# Design review: a nanobody against a DUF1929 domain-containing protein

The site on this DUF1929 domain-containing protein posed a problem of mixed chemistry. It consisted mostly of β-strands, on which acidic and basic side chains lay among small hydroxyl groups and hydrophobic patches. A binder covering such a surface has to repay the cost of stripping water from the polar groups while also fitting the nonpolar ones.

Target sequence, possibly one domain of the protein: MISVLNFVELENRVVSVTYRNLMVKAKVVLVDRASGTQLADPVTTITSPMPVGSLRIRLPASVKPGTYFLMALNGHGDHVAKSAEFEIA

Starting nanobody (VHH): EVQLVESGGGVVQPGGSLRLSCAASGFTISDHLMSWVRQAPGKGPEWVSAISMSRGRTYYADSVKGRFTISRDNSKNTLYLQMNSLRPEDTALYYCAKDIDVSNPDDKPISSQGTLVTVSS

Predicted structure:
């Protein structure tokens, strides 16, 4: 099955993303497009996945303005899905 | 207690219309991305539509685009799905879903009964 991070939207420092086919213990991480750096925070682990679902991710104040995207990682650290880019002001 | 209660399903002929409702309690729907999901007999769940938080942007699966409309009434804390031009392949159990807060390990998918839509001639 192919993992997907589909619709992504940012509002009031909350990122909403829909997903398909993420496994238990998959991680969803924030990536700075300009540097390519995976931020250590926020890092989240999927604990109760649905075949189809959505996530609410609150951005900490320390996340600087810029262009970002979400990346999903499987339990082996492989990149399995990437979201569209969004702007953090 | 967080609850989602779906209603409005029924039996309708092809080409007909139905409006589904999802009454939410224990949280404010406009603070969340809300979705409609359906599960046809013998198949896995399928994402149908979503509506974003305060901006209210709407998204649809290709299979329903142009026929279905997601909406909400924040004063009633209720999500809707208007389904027009119904086809037999739309037959499914429909349920609504709230997003999951990744920072809260106690925030789990809400269990609900859904509402059955049968499109049959």
């Amino acid at each position: 099955m192919i993992s997907v991070l589909n619709f992504v939207e940012l509002e009031n420092r909350v990122v909403s993303v829909t997903y398909r086919n993420l496994m238990v213990k998959a991680k969803v991480v924030l990536v700075d497009r300009a540097s390519g750096t995976q931020l250590a925070d926020p890092v989240t682990t999927i604990t109760s996945p649905m075949p189809v679902g959505s996530l609410r991710i609150r951005l900490p104040a320390s996340v600087k303005p810029g262009t970002y995207f979400l990346m999903a990682l499987n339990g082996h650290g492989d990149h399995v899905a990437k979201s569209a880019e969004f702007e953090i002001a | 207690e967080v609850q989602l209660v779906e209603s409005g399903g029924g039996v309708v002929q092809p080409g007909g219309s139905l409006r589904l409702s999802c009454a939410a309690s224990g949280f404010t729907i406009s603070d969340h991305l809300m979705s409609w999901v359906r599960q046809a007999p013998g198949k896995g769940p399928e994402w149908v539509s979503a509506i974003s938080m305060s901006r209210g942007r709407t998204y649809y699966a290709d299979s329903v685009k142009g026929r279905f409309t997601i909406s909400r009434d924040n004063s009633k804390n209720t999500l809707y799905l208007q389904m027009n031009s119904l086809r037999p392949e739309d037959t499914a159990l429909y349920y609504c879903a709230k997003d999951i807060d990744v920072s809260n390990p106690d925030d789990k998918p809400i269990s609900s009964q859904g509402t059955l839509v049968t499109v049959s001639s």

All structures and binding outcomes here are predictions, with no experimental measurements behind them. Residues are numbered sequentially along each chain, not by an antibody scheme. Each mutant carried one binder substitution and was compared with the running best from which it was made.

## CDR3 and the flank of CDR2

The first substitution, V102P, changed a CDR3 valine that lay against target T44, L55, R56 and I57 and shared a main-chain hydrogen bond with R56. Predicted binding was enhanced, and this mutant became the running best. Proline rested on target T45, T47 and L55 and gave up the hydrogen bond. Its ring may have compensated by holding the loop in a shape suited to the site.

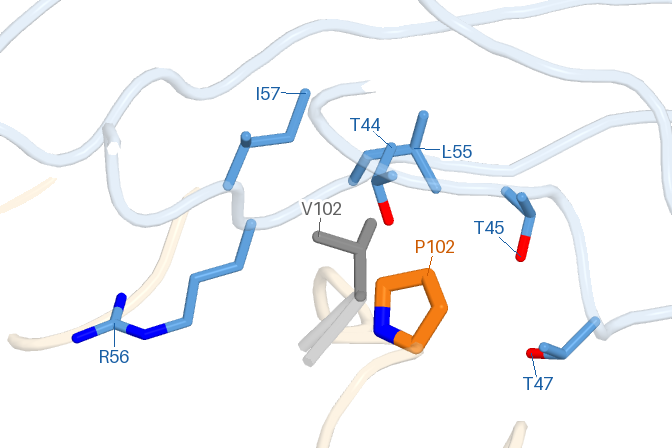
V102P beside target T44, T45, T47, L55, R56 and I57, with the old side chain gray, the new one orange and target residues blue. Here and below, any dashes link polar atoms that lie close in one sampled model; a bond that most other predictions lack is treated as absent in the text.

Y59W enlarged a tyrosine beside CDR2 that, in the running best, touched target F7 and hydrogen-bonded to E9. One would expect this variant to bind far more weakly. Tryptophan met target V8 instead, and binder H32, M53 and S54 also lost contacts. Tyrosine probably fitted because it offered a ring to F7 and a hydroxyl to E9, a pairing that the larger indole did not reproduce.

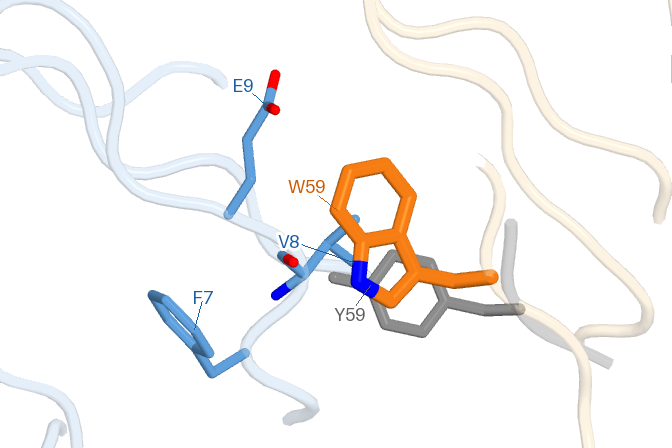
Y59W with target F7, V8 and E9.

D99K reversed the charge of a CDR3 aspartate that sat against target S54 and formed a salt bridge with target R56. The computed binding call was a large loss. The mutant could not be placed reliably on the target, so its contacts were unknown. Setting a positive charge beside R56, in place of its acidic partner, was a likely cause.

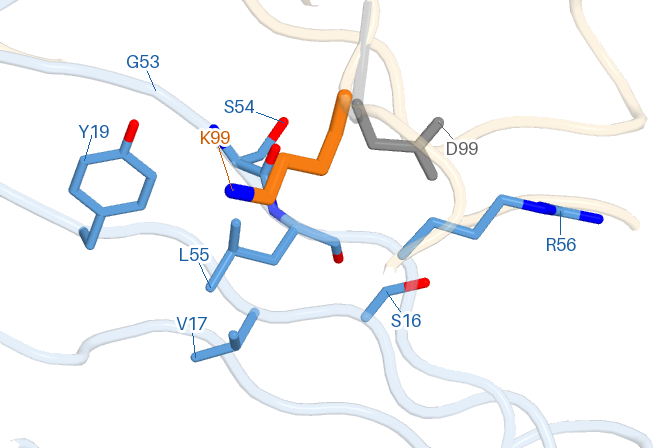
D99K laid onto the earlier design's pose, near target S54, L55 and R56.

I100Q altered the next residue, whose backbone hydrogen-bonded to the backbone of target S54 and R56. In this variant, the modelled interaction was about as strong as before, and isoleucine was retained. Glutamine kept the backbone pairing and added a hydrogen bond to target T47, while binder L33 reached target F7 and binder P109 reached target M50. The new polar bond may only have repaid the cost of desolvating the amide.

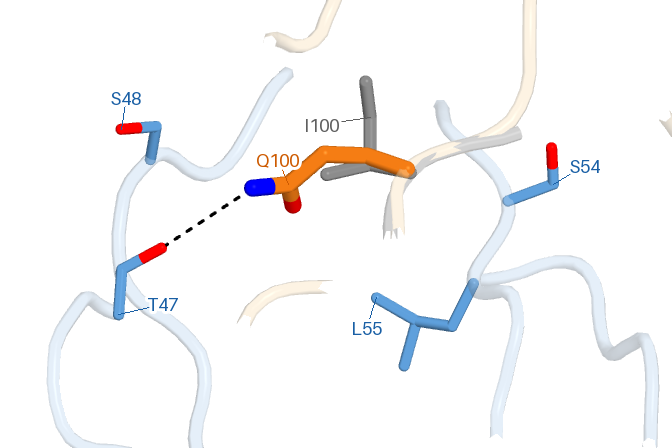
I100Q with target T47, S48, S54 and L55.

## The strand face around target E9, S16 and R56

L33Y put an aromatic ring in CDR1, where leucine had leaned on target S16. Predicted binding was sharply diminished. No dependable arrangement of the complex emerged, and a broad, rigid ring may have been the wrong shape for the space over the strands.

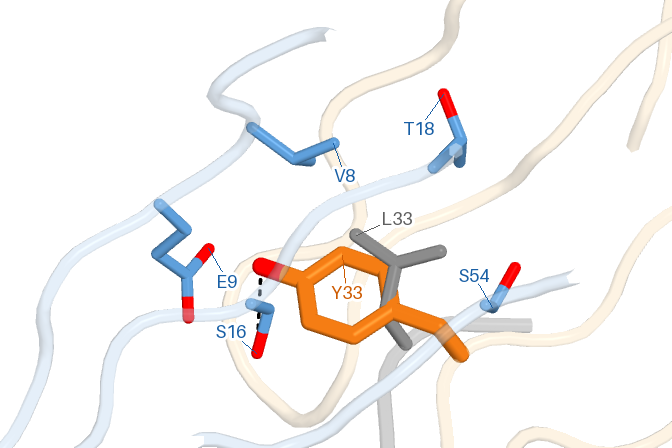
L33Y with target V8, E9, S16, T18 and S54.

L33S exchanged the same leucine, over target S16, for a small polar residue. This mutant would be expected to bind much more weakly than the running best. Its placement was also uncertain. Serine was probably too short to fill the space or to bring its hydroxyl to a partner.

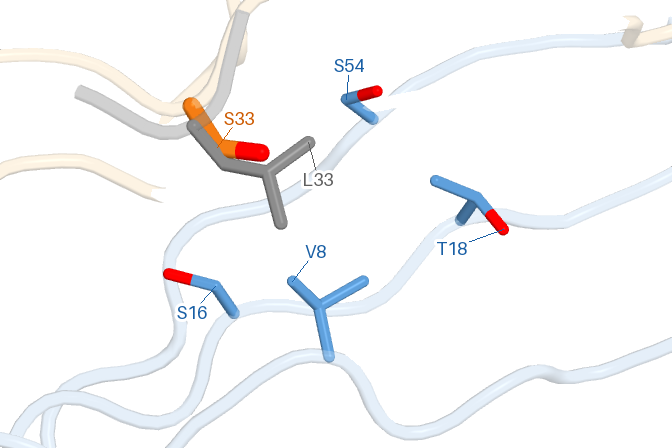
L33S with target V8, S16, T18 and S54.

R55T shortened a CDR2 arginine that at this stage rested against target E11. The prediction was a large loss of binding. Threonine hydrogen-bonded to target E9, and binder D107 gained a salt bridge with target R56, but binder D31, H32 and L33 all lost contacts. These distant changes suggested that a short, β-branched residue here disturbed the seating of CDR1.

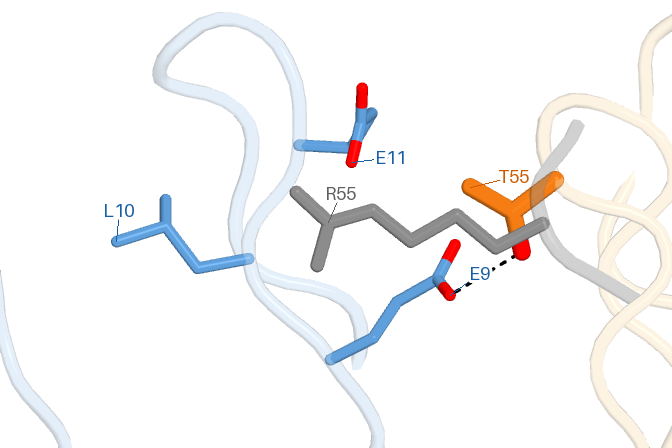
R55T with target E9, L10 and E11.

L33V kept position 33 hydrophobic but trimmed the side chain that touched target S16. In this variant, the computed interaction was weakened. Valine only grazed target V8, S16 and S54, and binder R55 came away from target E11. The penalty was milder than for serine, consistent with valine supplying some of leucine's bulk but too little of its reach.

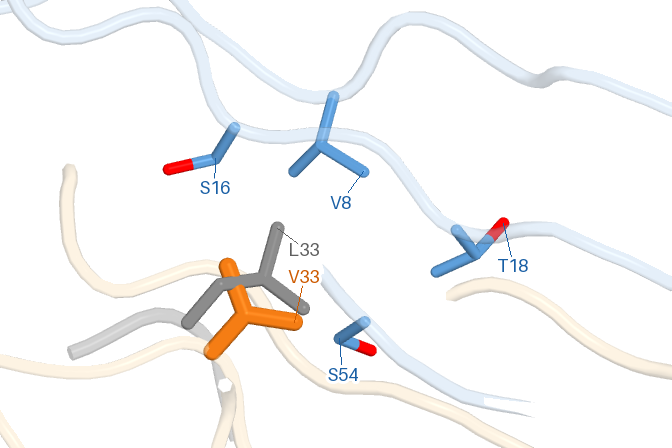
L33V with target V8, S16, T18 and S54.

D99Y placed a neutral aromatic residue where aspartate had met target S54 and paired with target R56. Modelled binding was greatly diminished, and no trustworthy pose was found. Together with the lysine mutant, this suggested that the trouble went beyond charge repulsion, and that the position needed aspartate's negative charge, its small size, or both.

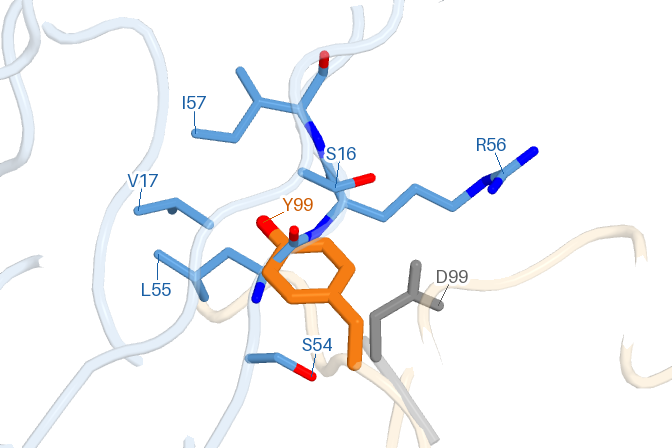
D99Y laid onto the earlier design's pose, near target S16, S54, L55 and R56.

L33R replaced the leucine on target S16 with a long, positively charged residue. One would expect this variant to bind more tightly, and it joined V102P in the running best. Arginine formed a salt bridge with target E9, hydrogen-bonded to T18 and the backbone of F7, and lay along target F7, S16 and S54. Binder S54 and R55 lost contacts with target E11, apparently an affordable price. The flexible stem probably preserved leucine's packing while delivering a guanidinium group to polar partners that the other residues could not engage.

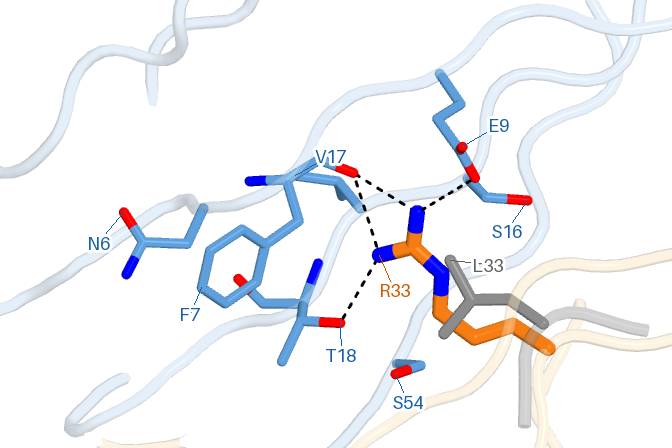
L33R with target F7, E9, S16, T18 and S54.

H32T changed the neighboring CDR1 histidine, which lay against target R56. The computed call was a large loss. Threonine made a hydrogen bond to R56, but binder D31 lost its own, and binder R33 lost its contacts with target T18 and S54. Binder framework residues P45 and W47 made new contacts, hinting at a shifted pose. The histidine ring may have helped to position the whole CDR1 loop.

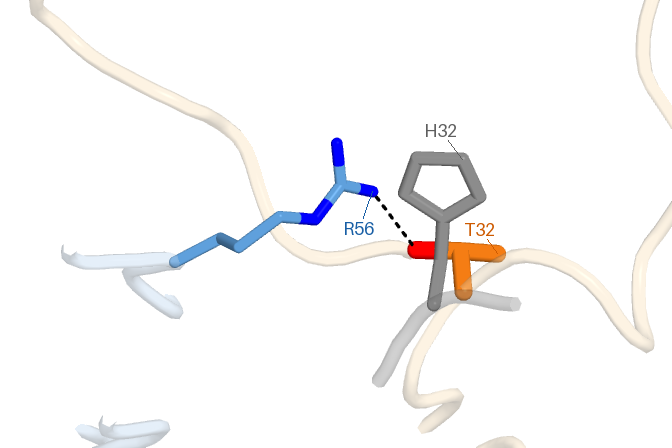
H32T with target R56.

R33A cut back to a methyl group the arginine that engaged target F7, E9, S16, T18 and S54. In this variant, the predicted interaction was severely weakened. The binder had no well-defined position on the target. As with serine and valine, a short side chain seemed unable to span the gap, and alanine also lacked any means of pairing with E9.

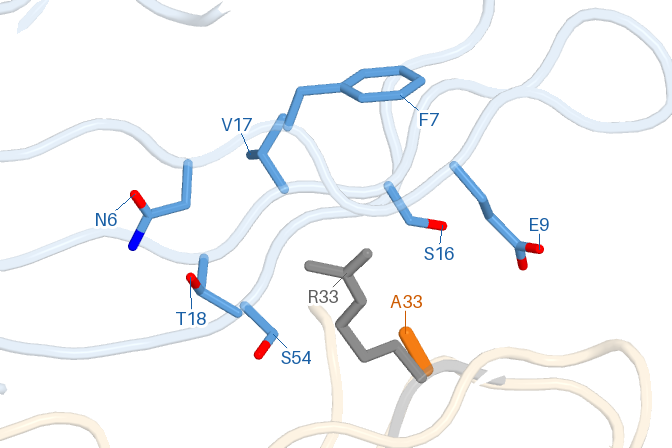
R33A with target F7, E9, S16, T18 and S54.

## Backbone contacts around target R56

I100W introduced a large aromatic side chain at the residue whose main chain paired with target S54 and R56. Predicted binding was enhanced, and the substitution was carried forward with V102P and L33R. Tryptophan kept the pairing, covered target T47, S48 and L55, and hydrogen-bonded to target Y19. Binder S54 and R55 also regained contacts with target E11. Since glutamine had added a hydrogen bond without clear benefit, the broad packing surface of the indole was the likelier source of the gain.

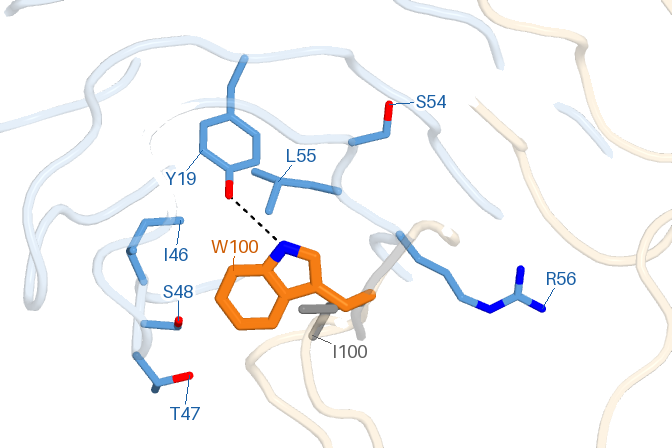
I100W with target Y19, T47, S48, S54, L55 and R56.

D31N removed the charge from a CDR1 residue that made a backbone hydrogen bond to target R56. This mutant would be expected to bind about as tightly as the running best, which stayed as it was. Asparagine made the same bond, suggesting that the side-chain charge contributed little.

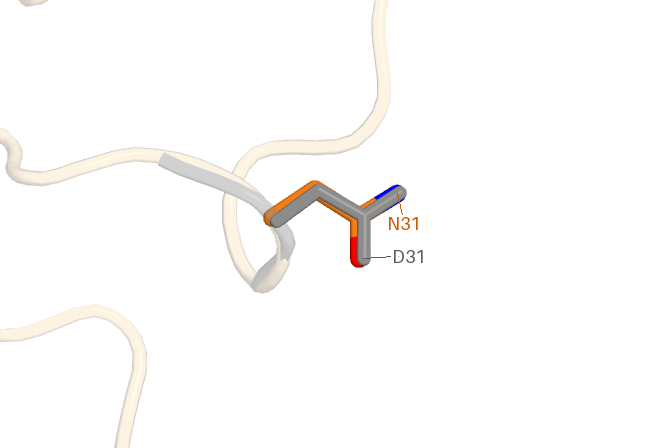
D31N, with no target residue close enough to be drawn.

## Around the charges of target E9, E11 and R56

Y59E put a carboxylate in place of the tyrosine that touched target F7 and hydrogen-bonded to E9. The computed binding call was a loss. Glutamate still touched F7, as binder A50 and R57 now did, but the bond to E9 disappeared, and binder W47, M53 and S54 lost contacts. Like tryptophan, glutamate gave up the hydroxyl's interaction, and it may also have been repelled by E9.

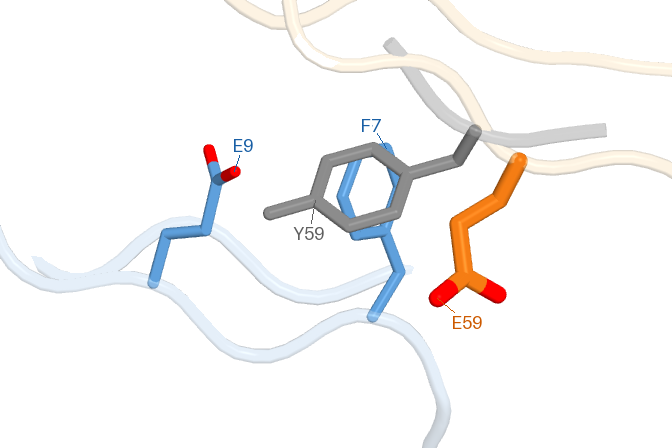
Y59E with target F7 and E9.

R55Q neutralized an arginine that by then hydrogen-bonded to the backbone of target L10 and held target E11 through packing, a backbone hydrogen bond and a salt bridge. In this variant, the modelled interaction was essentially preserved, and arginine stayed in the running best. Glutamine lost the salt bridge and the L10 bond but kept the other contacts with E11. Set beside the threonine mutant, this suggested that a long side chain without β-branching mattered more than charge.

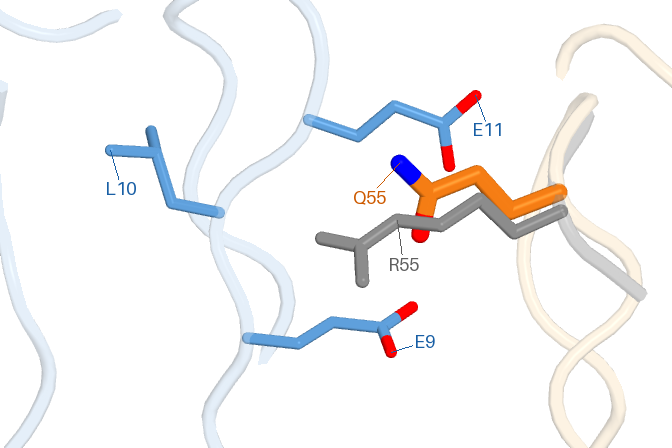
R55Q with target E9, L10 and E11.

D99Y was made again, now alongside R33 and W100, with the aspartate still touching target S54 and salt-bridged to target R56. Predicted binding was once more greatly diminished, and the complex could not be modelled with confidence. The contacts gained elsewhere apparently could not make up for replacing this aspartate.

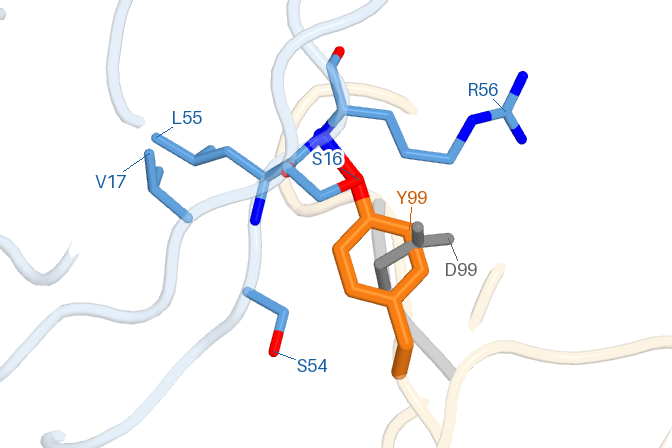
D99Y with target S16, V17, S54, L55 and R56.

## The whole interface

The best design overall was L33R+I100W+V102P. It was predicted to bind far better than the starting nanobody, and its interface was modelled with confidence.

Final sequence: EVQLVESGGGVVQPGGSLRLSCAASGFTISDHRMSWVRQAPGKGPEWVSAISMSRGRTYYADSVKGRFTISRDNSKNTLYLQMNSLRPEDTALYYCAKDWDPSNPDDKPISSQGTLVTVSS

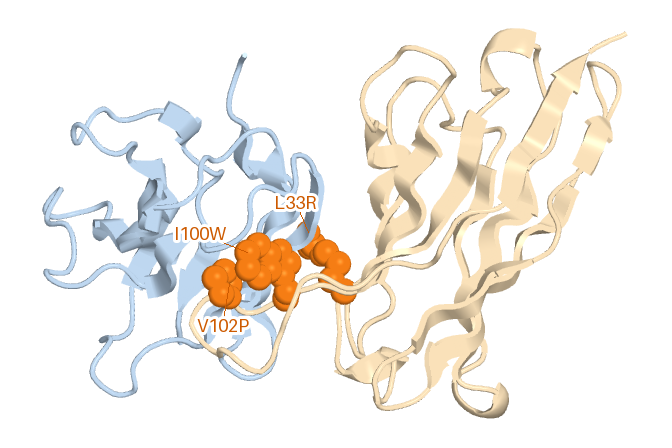
The final complex, with the target pale blue, the binder pale orange and the side chains of L33R+I100W+V102P as orange spheres.

The predictions favored a binder that answered target E9 and R56 with opposite charges and paired its CDR3 backbone with the target strand from S54 to R56. At binder position 33 they favored arginine, long and flexible enough to reach target E9, T18 and the F7 backbone. In CDR3 they favored aspartate at 99, tryptophan at 100 to cover target T47, S48 and L55, and proline at 102, which in the final model lay against target I46 and L55.

Around that core, the predictions favored keeping binder H32 against target R56 and binder Y59 against target F7 and E9. Charge seemed negotiable at binder positions 31 and 55, which accepted asparagine and glutamine, respectively. The changes to avoid were short residues or tyrosine at 33, lysine or tyrosine at 99, threonine at 32 or 55, and tryptophan or glutamate at 59. A new hydrogen bond alone was a poor guide to predicted binding: the substitutions that added one helped only where the side chain also packed broadly against the target.